# Reading a Nanobody Interface, One Substitution at a Time

The target is a B3/B4 tRNA-binding domain-containing protein from Actinomycetota.

Target sequence: MGAAGDGGRPAGQPVPSEGTVSAAVAAEFPGLGIAWVEVGARPGKSPDPVLRRLRALSDRFYGAHAIQMRERPIPWAYRVFFRQIGLDPDRTRTPVEQLALDRLHDGEFRSLGRPADALTIATVETGVALRAFDADLLAGGLSLRDSAPGEALPERPAGLAQGTLIVADESGPVEVLFGPEPGRCAVGPQSRRISIAAIRVGGVPQIAVEEALWMATAEVAEA

Starting design, a nanobody: QVQLQESGGGLVQAGGSLRLSCAASGRAFAYFSNGWFRQAPGKEREFVAAVDWSSGSTYYADSVKGRFTISRDNAKNTVFLQMNSLKPEDTAVYYCAGGPELYDPDDPEEYDYWGKGTQVTVSS

Modelled complex:
Amino acid sequence: MGAAGDGGRPAGQPVPSEGTVSAAVAAEFPGLGIAWVEVGARPGKSPDPVLRRLRALSDRFYGAHAIQMRERPIPWAYRVFFRQIGLDPDRTRTPVEQLALDRLHDGEFRSLGRPADALTIATVETGVALRAFDADLLAGGLSLRDSAPGEALPERPAGLAQGTLIVADESGPVEVLFGPEPGRCAVGPQSRRISIAAIRVGGVPQIAVEEALWMATAEVAEA
Amino acid sequence: QVQLQESGGGLVQAGGSLRLSCAASGRAFAYFSNGWFRQAPGKEREFVAAVDWSSGSTYYADSVKGRFTISRDNAKNTVFLQMNSLKPEDTAVYYCAGGPELYDPDDPEEYDYWGKGTQVTVSS
């Protein structure tokens, strides 16, 4: 490893780990999945090359482009999934559409630091929904399932509603799937290992998932 | 798609109690907060109560504070409105509403999903 940089290996294509989807959830939502890659990185200010890429992204992405994005196949697939779970995606925004709305409101993709900026770049470029977790707080691999009775999250101490779709690890719920809360394993200033997870819905090609994870990992690893 | 269905309305004497229920279809219950609104004939729809899905915080219109209680039952995916000490002024169609976040719980524009309503009639 090069001692001069803290970004490590930006050029490689990582092999994602594949999470399980419970049988009942997989039957209801064909094509739903989760995959992730672990990367070493320190949260904080994004390095200048990432900031430049974020600024270049802002310059290409304006006005009607944000509105038209939701009609592209991958962003559209998340809209279909939101409707399948009973949400109106024009009221409860999908991940890529929320980034588009924030860009329009802020006049730019505001830097939120590492790893958030890397996820923004990858999600806007590919349409694929990405999440970041502190890998040291996770217990084993990630999965998608319904919540079990009695399960809770820090932001929901009274418990999860029956049948809530969740991202889980081997110890229990990590977050509500596409929920707004940070969940149990949020990245914080002391994090050093980050799991970047892609949430795949029906209609999203596996190659796009891999590209999103590769891009996000490269951007997070940048020195 | 979310469908909200109210039940539990009816005719009751002043001073009596009713419990309204609101059930949500699909998996959306975990993604939105709930509110109750009411509308008497010839009047504007008015806020009654709300509960935030994540924090559990509750909100009440001044006219119902201390008499009505909103609650969620996660096991049943159902929101309840317990109405005690009912007055003739409480007579209205009661609507269950759902919205993703409650920045201003008494603003009906904050709610995306609405039930068909259930009639509550309080006789003197």
């Amino acid at each position: 490893m090069g001692a001069a940089g803290d970004g490590g290996r930006p050029a490689g294509q990582p092999v994602p780990s594949e999470g399980t989807v419970s049988a009942a959830v997989a039957a209801e939502f064909p094509g739903l999945g989760i995959a992730w890659v672990e990367v070493g990185a320190r949260p904080g200010k994004s390095p200048d090359p990432v900031l430049r890429r974020l600024r270049a992204l802002s310059d290409r992405f304006y006005g009607a482009h944000a509105i038209q994005m939701r009609e592209r196949p991958i962003p559209w697939a998340y809209r279909v999934f939101f409707r399948q779970i009973g949400l109106d995606p024009d009221r409860t925004r999908t991940p890529v559409e929320q980034l588009a709305l924030d860009r329009l409101h802020d006049g730019e993709f505001r830097s939120l630091g590492r790893p958030a900026d890397a996820l923004t770049i990858a999600t806007v470029e590919t349409g694929v929904a990405l999440r970041a977790f502190d890998a040291d707080l996770l217990a084993g691999g990630l999965s998608l399932r319904d919540s079990a009775p009695g399960e809770a999250l820090p932001e929901r101490p009274a418990g999860l509603a029956q049948g809530t779709l969740i991202v889980a690890d081997e110890s229990g719920p990590v977050e509500v799937l596409f929920g707004p809360e940070p969940g149990r394993c949020a990245v914080g200033p002391q994090s050093r290992r980050i799991s970047i997870a892609a949430i795949r819905v029906g209609g999203v090609p596996q190659i796009a998932v891999e590209e999103a994870l590769w891009m996000a990992t490269a951007e997070v690893a940048e020195a | 798609q979310v469908q909200l269905q109210e039940s539990g309305g009816g005719l009751v004497q002043a001073g009596g109690s009713l419990r309204l229920s609101c059930a949500a279809s699909g998996r959306a219950f975990a993604y939105f907060s709930n509110g109750w609104f009411r509308q008497a004939p010839g009047k504007e729809r008015e806020f009654v109560a709300a509960v935030d899905w994540s924090s559990g915080s509750t909100y009440y219109a001044d006219s119902v504070k201390g008499r009505f209680t909103i609650s969620r039952d996660n096991a049943k995916n159902t929101v309840f409105l317990q109405m005690n000490s009912l007055k003739p002024e409480d007579t209205a169609v009661y609507y269950c509403a759902g919205g993703p976040e409650l920045y201003d719980p008494d603003d009906p524009e904050e709610y995306d999903y609405w039930g068909k309503g259930t009639q509550v009639t309080v006789s003197s």

Every structure and every verdict on binding here comes out of computation; nothing has been measured at the bench.

## 1. R27→G

What does the substitution R27→G do to binding? In the starting design, R27 sits in CDR1 and forms salt bridges with the target's E28 and D146. It also packs against F29, I85 and L165, and its side chain hydrogen-bonds to the backbone of G163.

It is predicted to erode binding severely, and the best design so far stays as it is. The model no longer settles on a trustworthy placement for the mutant, so there are no new contacts to read. Glycine has no side chain, so the likely reason is that the charge pairing and the packing vanish together.

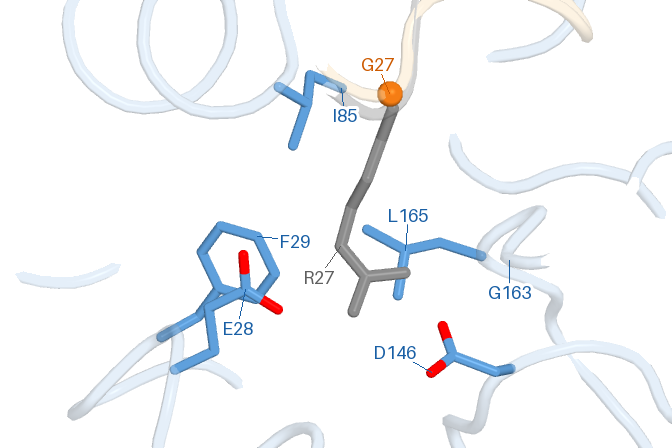
Close-up of R27→G, with the old side chain in gray, the new one in orange and target residues including E28, D146 and G163 in blue. Dashes in these pictures mark polar contacts in a single prediction; the discussion ignores those that don't recur across predictions.

## 2. D112→Q

Now to CDR3, where D112 packs against the target's R91 and forms a salt bridge with it. Is predicted binding lower or higher after D112→Q?

Neither; the two are essentially the same, and the best design so far is kept. Q112 still packs on R91, but without a charge it cannot form the salt bridge. Nearby, the backbone of the binder's E109 now hydrogen-bonds to R91, and the side chain of Y113 shifts its hydrogen bond from the backbone of D88 to that of G86. Perhaps these changes offset the lost charge pair.

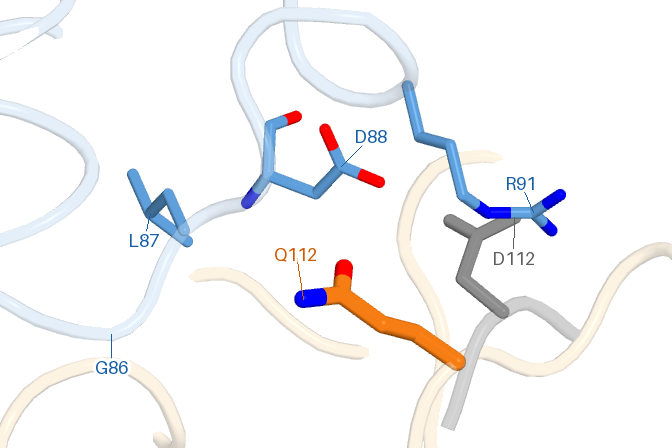
Close-up of D112→Q, with the target's G86, L87, D88 and R91 drawn.

## 3. R27→L

Back to R27, with its salt bridges to the target's E28 and D146 and its packing on F29, I85 and L165. Leucine is greasy and fairly large. Should the R27→L mutant be considered a downgrade from the best design so far?

Yes, a large one by prediction, so R27 stays. Once more the modelling gives no dependable picture of the bound mutant. Leucine could in principle still offer bulk to the hydrophobic neighbors, but it has no charge to set against two acids, and that is the probable cause.

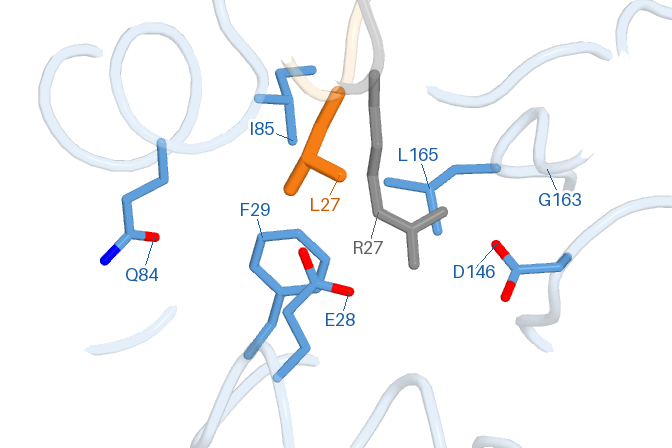
Close-up of R27→L, the mutant laid onto the earlier design's pose, with target residues including E28, I85, D146 and L165 drawn.

## 4. Y31→R

Y31, also in CDR1, packs against the target's I85, L87 and V176, and its side chain hydrogen-bonds to the backbone of L177. Suppose we need a binder at least as good as the best design so far. Does the Y31→R mutant clear that bar?

No, it falls far short in the predictions, and the substitution is dropped. The computed complex is too uncertain to yield contacts. A plausible reason is that arginine brings a positive charge, and no aromatic ring, to a largely hydrophobic patch.

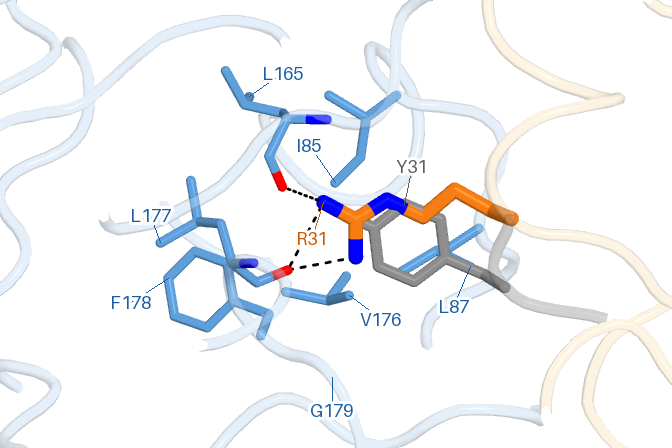
Close-up of Y31→R, with target residues including I85, L87, V176 and L177 drawn.

## 5. R27→A

What happens to binding if R27 is cut back to alanine, giving up its reach to the target's E28 and D146 and to the backbone of G163?

Binding is predicted to erode badly, and the best design so far is unchanged. Again the mutant's pose can't be trusted. Alanine is small and uncharged, so it presumably replaces neither the salt bridges nor most of the packing.

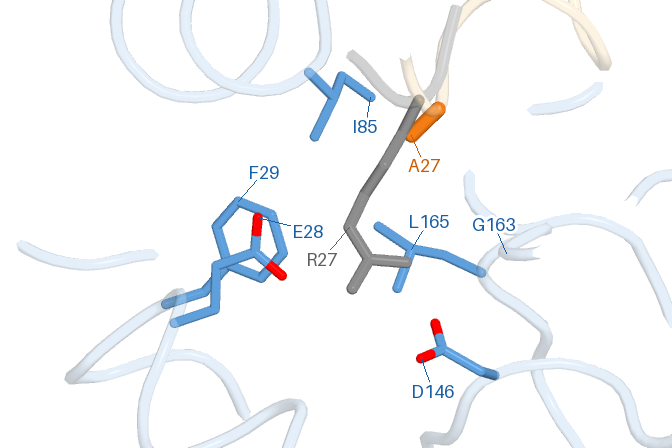
Close-up of R27→A, with target residues including E28, F29, D146 and G163 drawn.

## 6. Y31→L

Arginine at position 31 put a charge beside hydrophobic residues. Leucine does not. Is predicted binding higher or lower after Y31→L, given that Y31 packs on the target's I85, L87 and V176 and hydrogen-bonds to the backbone of L177?

Lower, and by a wide margin; Y31 remains. No reliable arrangement of the two proteins emerges. Leucine suits a greasy patch, but it lacks both the aromatic ring and the hydroxyl, as arginine does. Tyrosine's combination of the two is probably what counts.

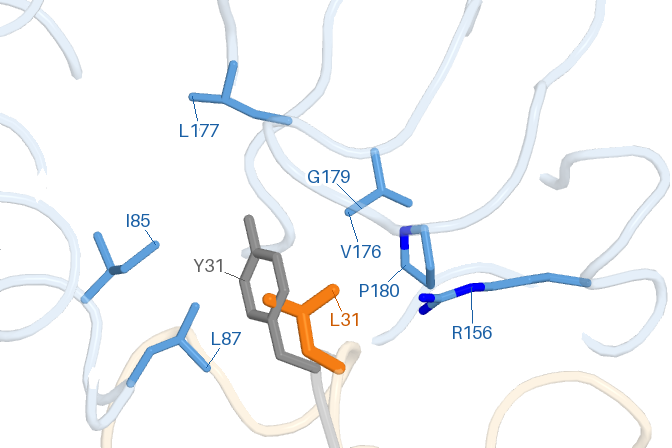
Close-up of Y31→L, with target residues including I85, L87, V176 and L177 drawn.

## 7. R27→N

Asparagine is polar, like arginine, but short and neutral. With E28 and D146 of the target on the other side, is the R27→N mutant a downgrade from the best design so far?

Yes, and the predicted loss is large, so the substitution is not carried forward. The model cannot place this mutant with confidence either. Polarity alone seems not to be enough: asparagine can hydrogen-bond, but it cannot form a salt bridge with either acid.

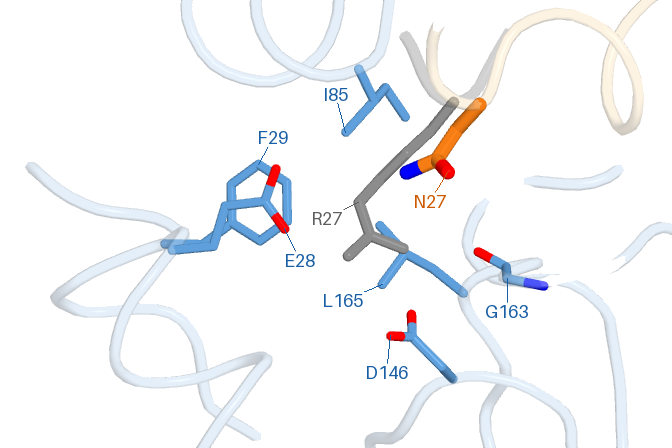
Close-up of R27→N, with target residues including E28, I85, D146 and L165 drawn.

## 8. F32→L

F32 is in CDR1, next to Y31, yet it has no lasting contact with the target. Does the F32→L mutant at least match the best design so far?

Yes, and it is predicted to surpass it. L32 becomes part of the best design so far, and every later mutant carries it. The new side chain has no steady target contact either, so the contacts don't explain the gain. An indirect effect, through the way the loop packs within the nanobody, is possible but not shown.

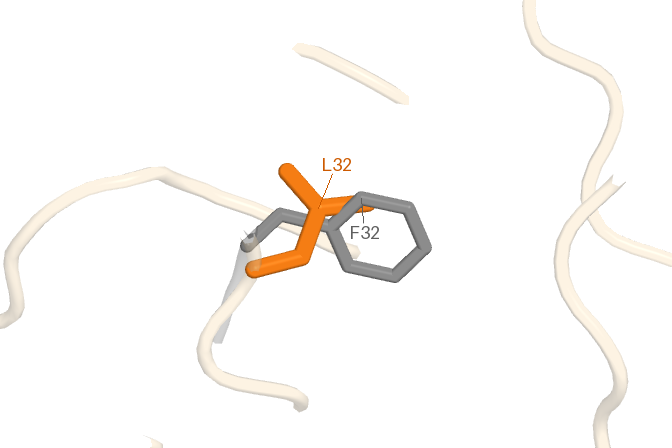
Close-up of F32→L, where no target residue lies close enough to be drawn.

## 9. Y113→W

In CDR3, Y113 packs on the target's D88, and its side chain hydrogen-bonds to that residue's backbone and to T92. How does exchanging one aromatic for a larger one, Y113→W, change binding?

It is predicted to erode it, and tyrosine stays. W113 keeps no steady contact with the target. Elsewhere, the binder's P100 now packs on R91 and the backbone of E110 hydrogen-bonds to R91, while R27 loses a backbone-to-backbone hydrogen bond with I85. Tryptophan lacks tyrosine's hydroxyl and is bulkier, which may be why the contacts around D88 are lost.

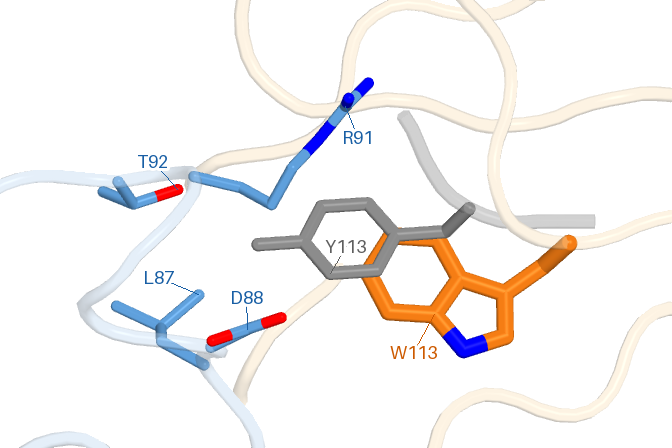
Close-up of Y113→W, with the target's L87, D88, R91 and T92 drawn.

## 10. W53→L

W53, in CDR2, packs its broad ring system on the target's R156, P180 and E181. Leucine is much smaller. Is predicted binding lower or higher after W53→L?

Higher. L53 joins L32 in the best design so far. L53 packs only on R156, so this position touches less of the target than before. Its neighbor in the binder, S54, gains a hydrogen bond to E181. One cautious reading is that the smaller side chain leaves room for that polar contact, though the contact list doesn't prove it.

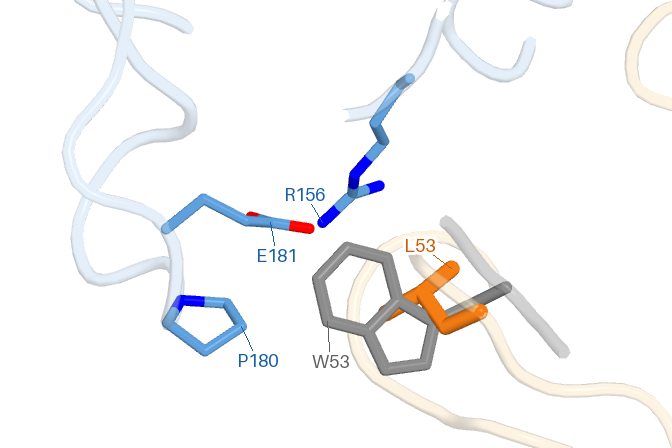
Close-up of W53→L, with the target's R156, P180 and E181 drawn.

## 11. R27→D

In the improved design, R27 keeps its salt bridges with the target's E28 and D146, and its backbone also hydrogen-bonds to that of I85. What if the charge is reversed? Is the R27→D mutant a downgrade from the best design so far?

Yes, a steep one by prediction, and R27 is retained. No credible pose comes back. Aspartate would put a third negative charge near two acids, so repulsion is the likely trouble.

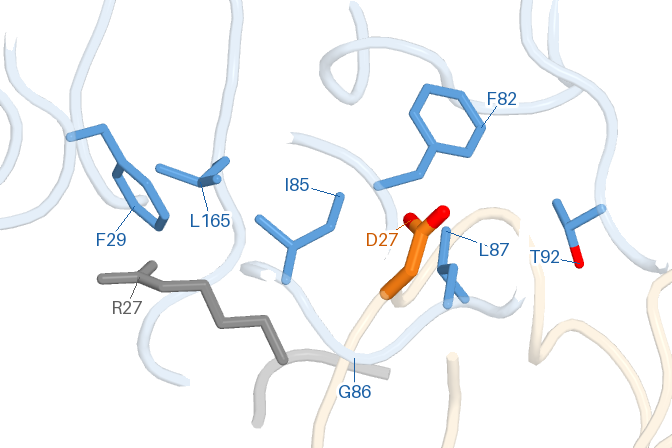
Close-up of R27→D, the mutant laid onto the earlier design's pose, with target residues including F29, I85, L87 and L165 drawn.

## 12. D112→Q

The same substitution can be asked again of a changed design. D112 now packs on the target's R91, with no salt bridge listed. Does the D112→Q mutant clear the bar set by the best design so far?

It matches it, according to the predictions, and D112 is kept. Q112 still packs on R91, and its backbone adds a hydrogen bond to that residue. Both side chains can lie against R91, which may be why the exchange makes so little difference.

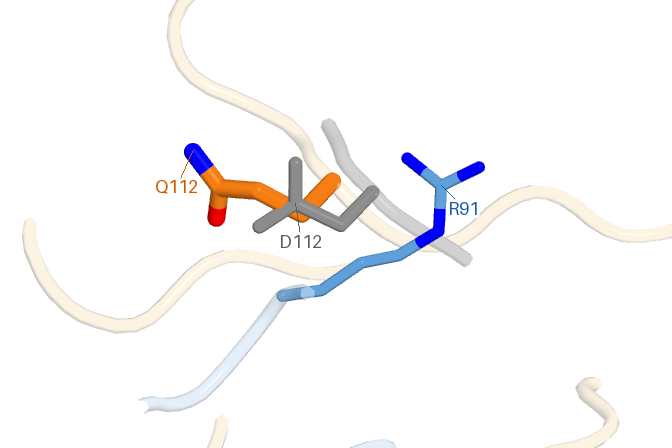
Close-up of D112→Q in the improved design, with the target's R91 drawn.

## 13. R27→V

Valine is hydrophobic and compact. What does R27→V do to binding, where R27 reaches the target's E28, D146, F29, I85, L165 and G163?

It is predicted to erode it heavily, so the arginine stays. This time there are contacts to read: V27 packs on I85 alone, while the binder's V2 gains a backbone-to-backbone hydrogen bond with G86. One hydrophobic contact probably cannot make up for the missing charge pairs.

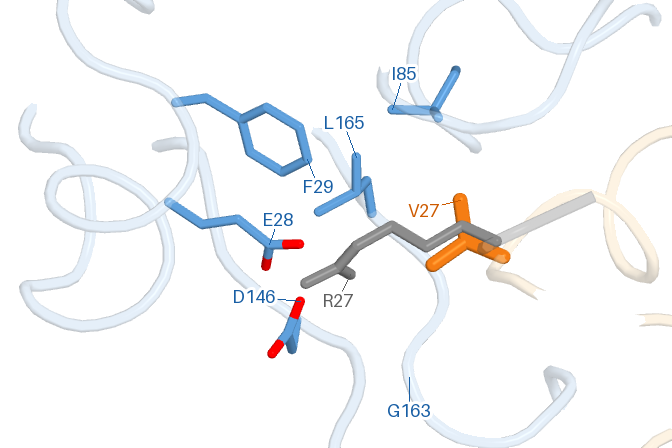
Close-up of R27→V, with target residues including E28, I85, D146 and L165 drawn.

## 14. R27→Q

Glutamine is long and polar, though neutral. Is predicted binding lower or higher after R27→Q?

Lower, though the drop is milder than for the other substitutions at this position. The best design so far stands. Q27 keeps the backbone pairing with I85, packs on I85 and L165, and its side chain hydrogen-bonds to the backbones of G163 and L165. What it lacks is the salt bridges with E28 and D146, the likeliest source of the loss.

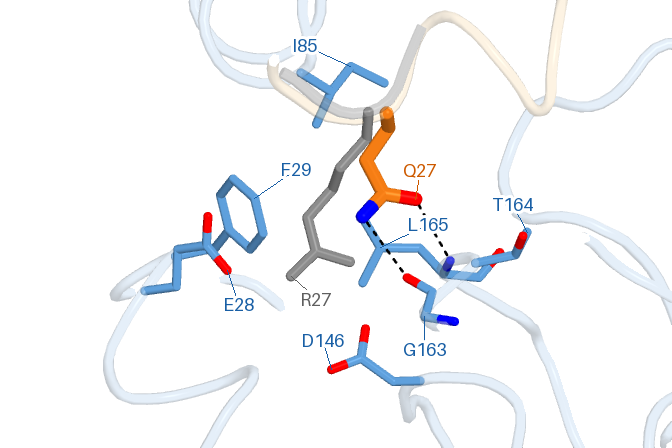
Close-up of R27→Q, with target residues including E28, I85, D146, G163 and L165 drawn.

## The final design

The best design overall is the starting nanobody with F32→L and W53→L, and it is predicted to bind far better than the start.

Final design: QVQLQESGGGLVQAGGSLRLSCAASGRAFAYLSNGWFRQAPGKEREFVAAVDLSSGSTYYADSVKGRFTISRDNAKNTVFLQMNSLKPEDTAVYYCAGGPELYDPDDPEEYDYWGKGTQVTVSS

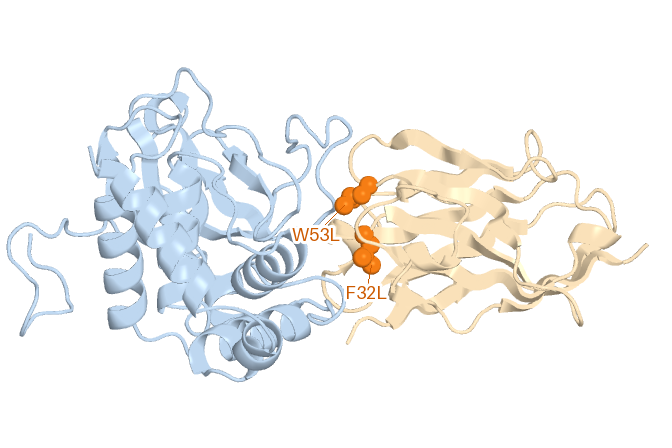
The whole final complex, with the target in pale blue, the binder in pale orange and the side chains that differ from the start as orange spheres.

## What this target wants from a binder

The predictions favor an arginine at position 27, facing the target's E28 and D146. All seven replacements are predicted to weaken binding, whether small, greasy, neutral or acidic. Glutamine, long and polar, loses least. Lysine was never tried, so whether any positive charge would do remains open.

At position 31 they favor tyrosine, whose ring meets I85, L87 and V176 and whose side chain hydrogen-bonds to the backbone of L177. Neither a charged nor a purely greasy replacement is tolerated. Tyrosine also looks best at 113, near D88 and T92, though only tryptophan was tested against it.

Position 112, beside R91, is forgiving: aspartate and glutamine come out about equal in both designs. At 53, leucine is preferred to tryptophan over R156, a reminder that more contact is not always better. Leucine at 32 also helps, for reasons the contacts leave unexplained.

What to avoid, then, is removing the positive charge at 27, and above all reversing it, or giving up the tyrosine at 31. N74 and N77, which hydrogen-bond to the backbones of G159 and Q162, were never varied, so their importance is still untested.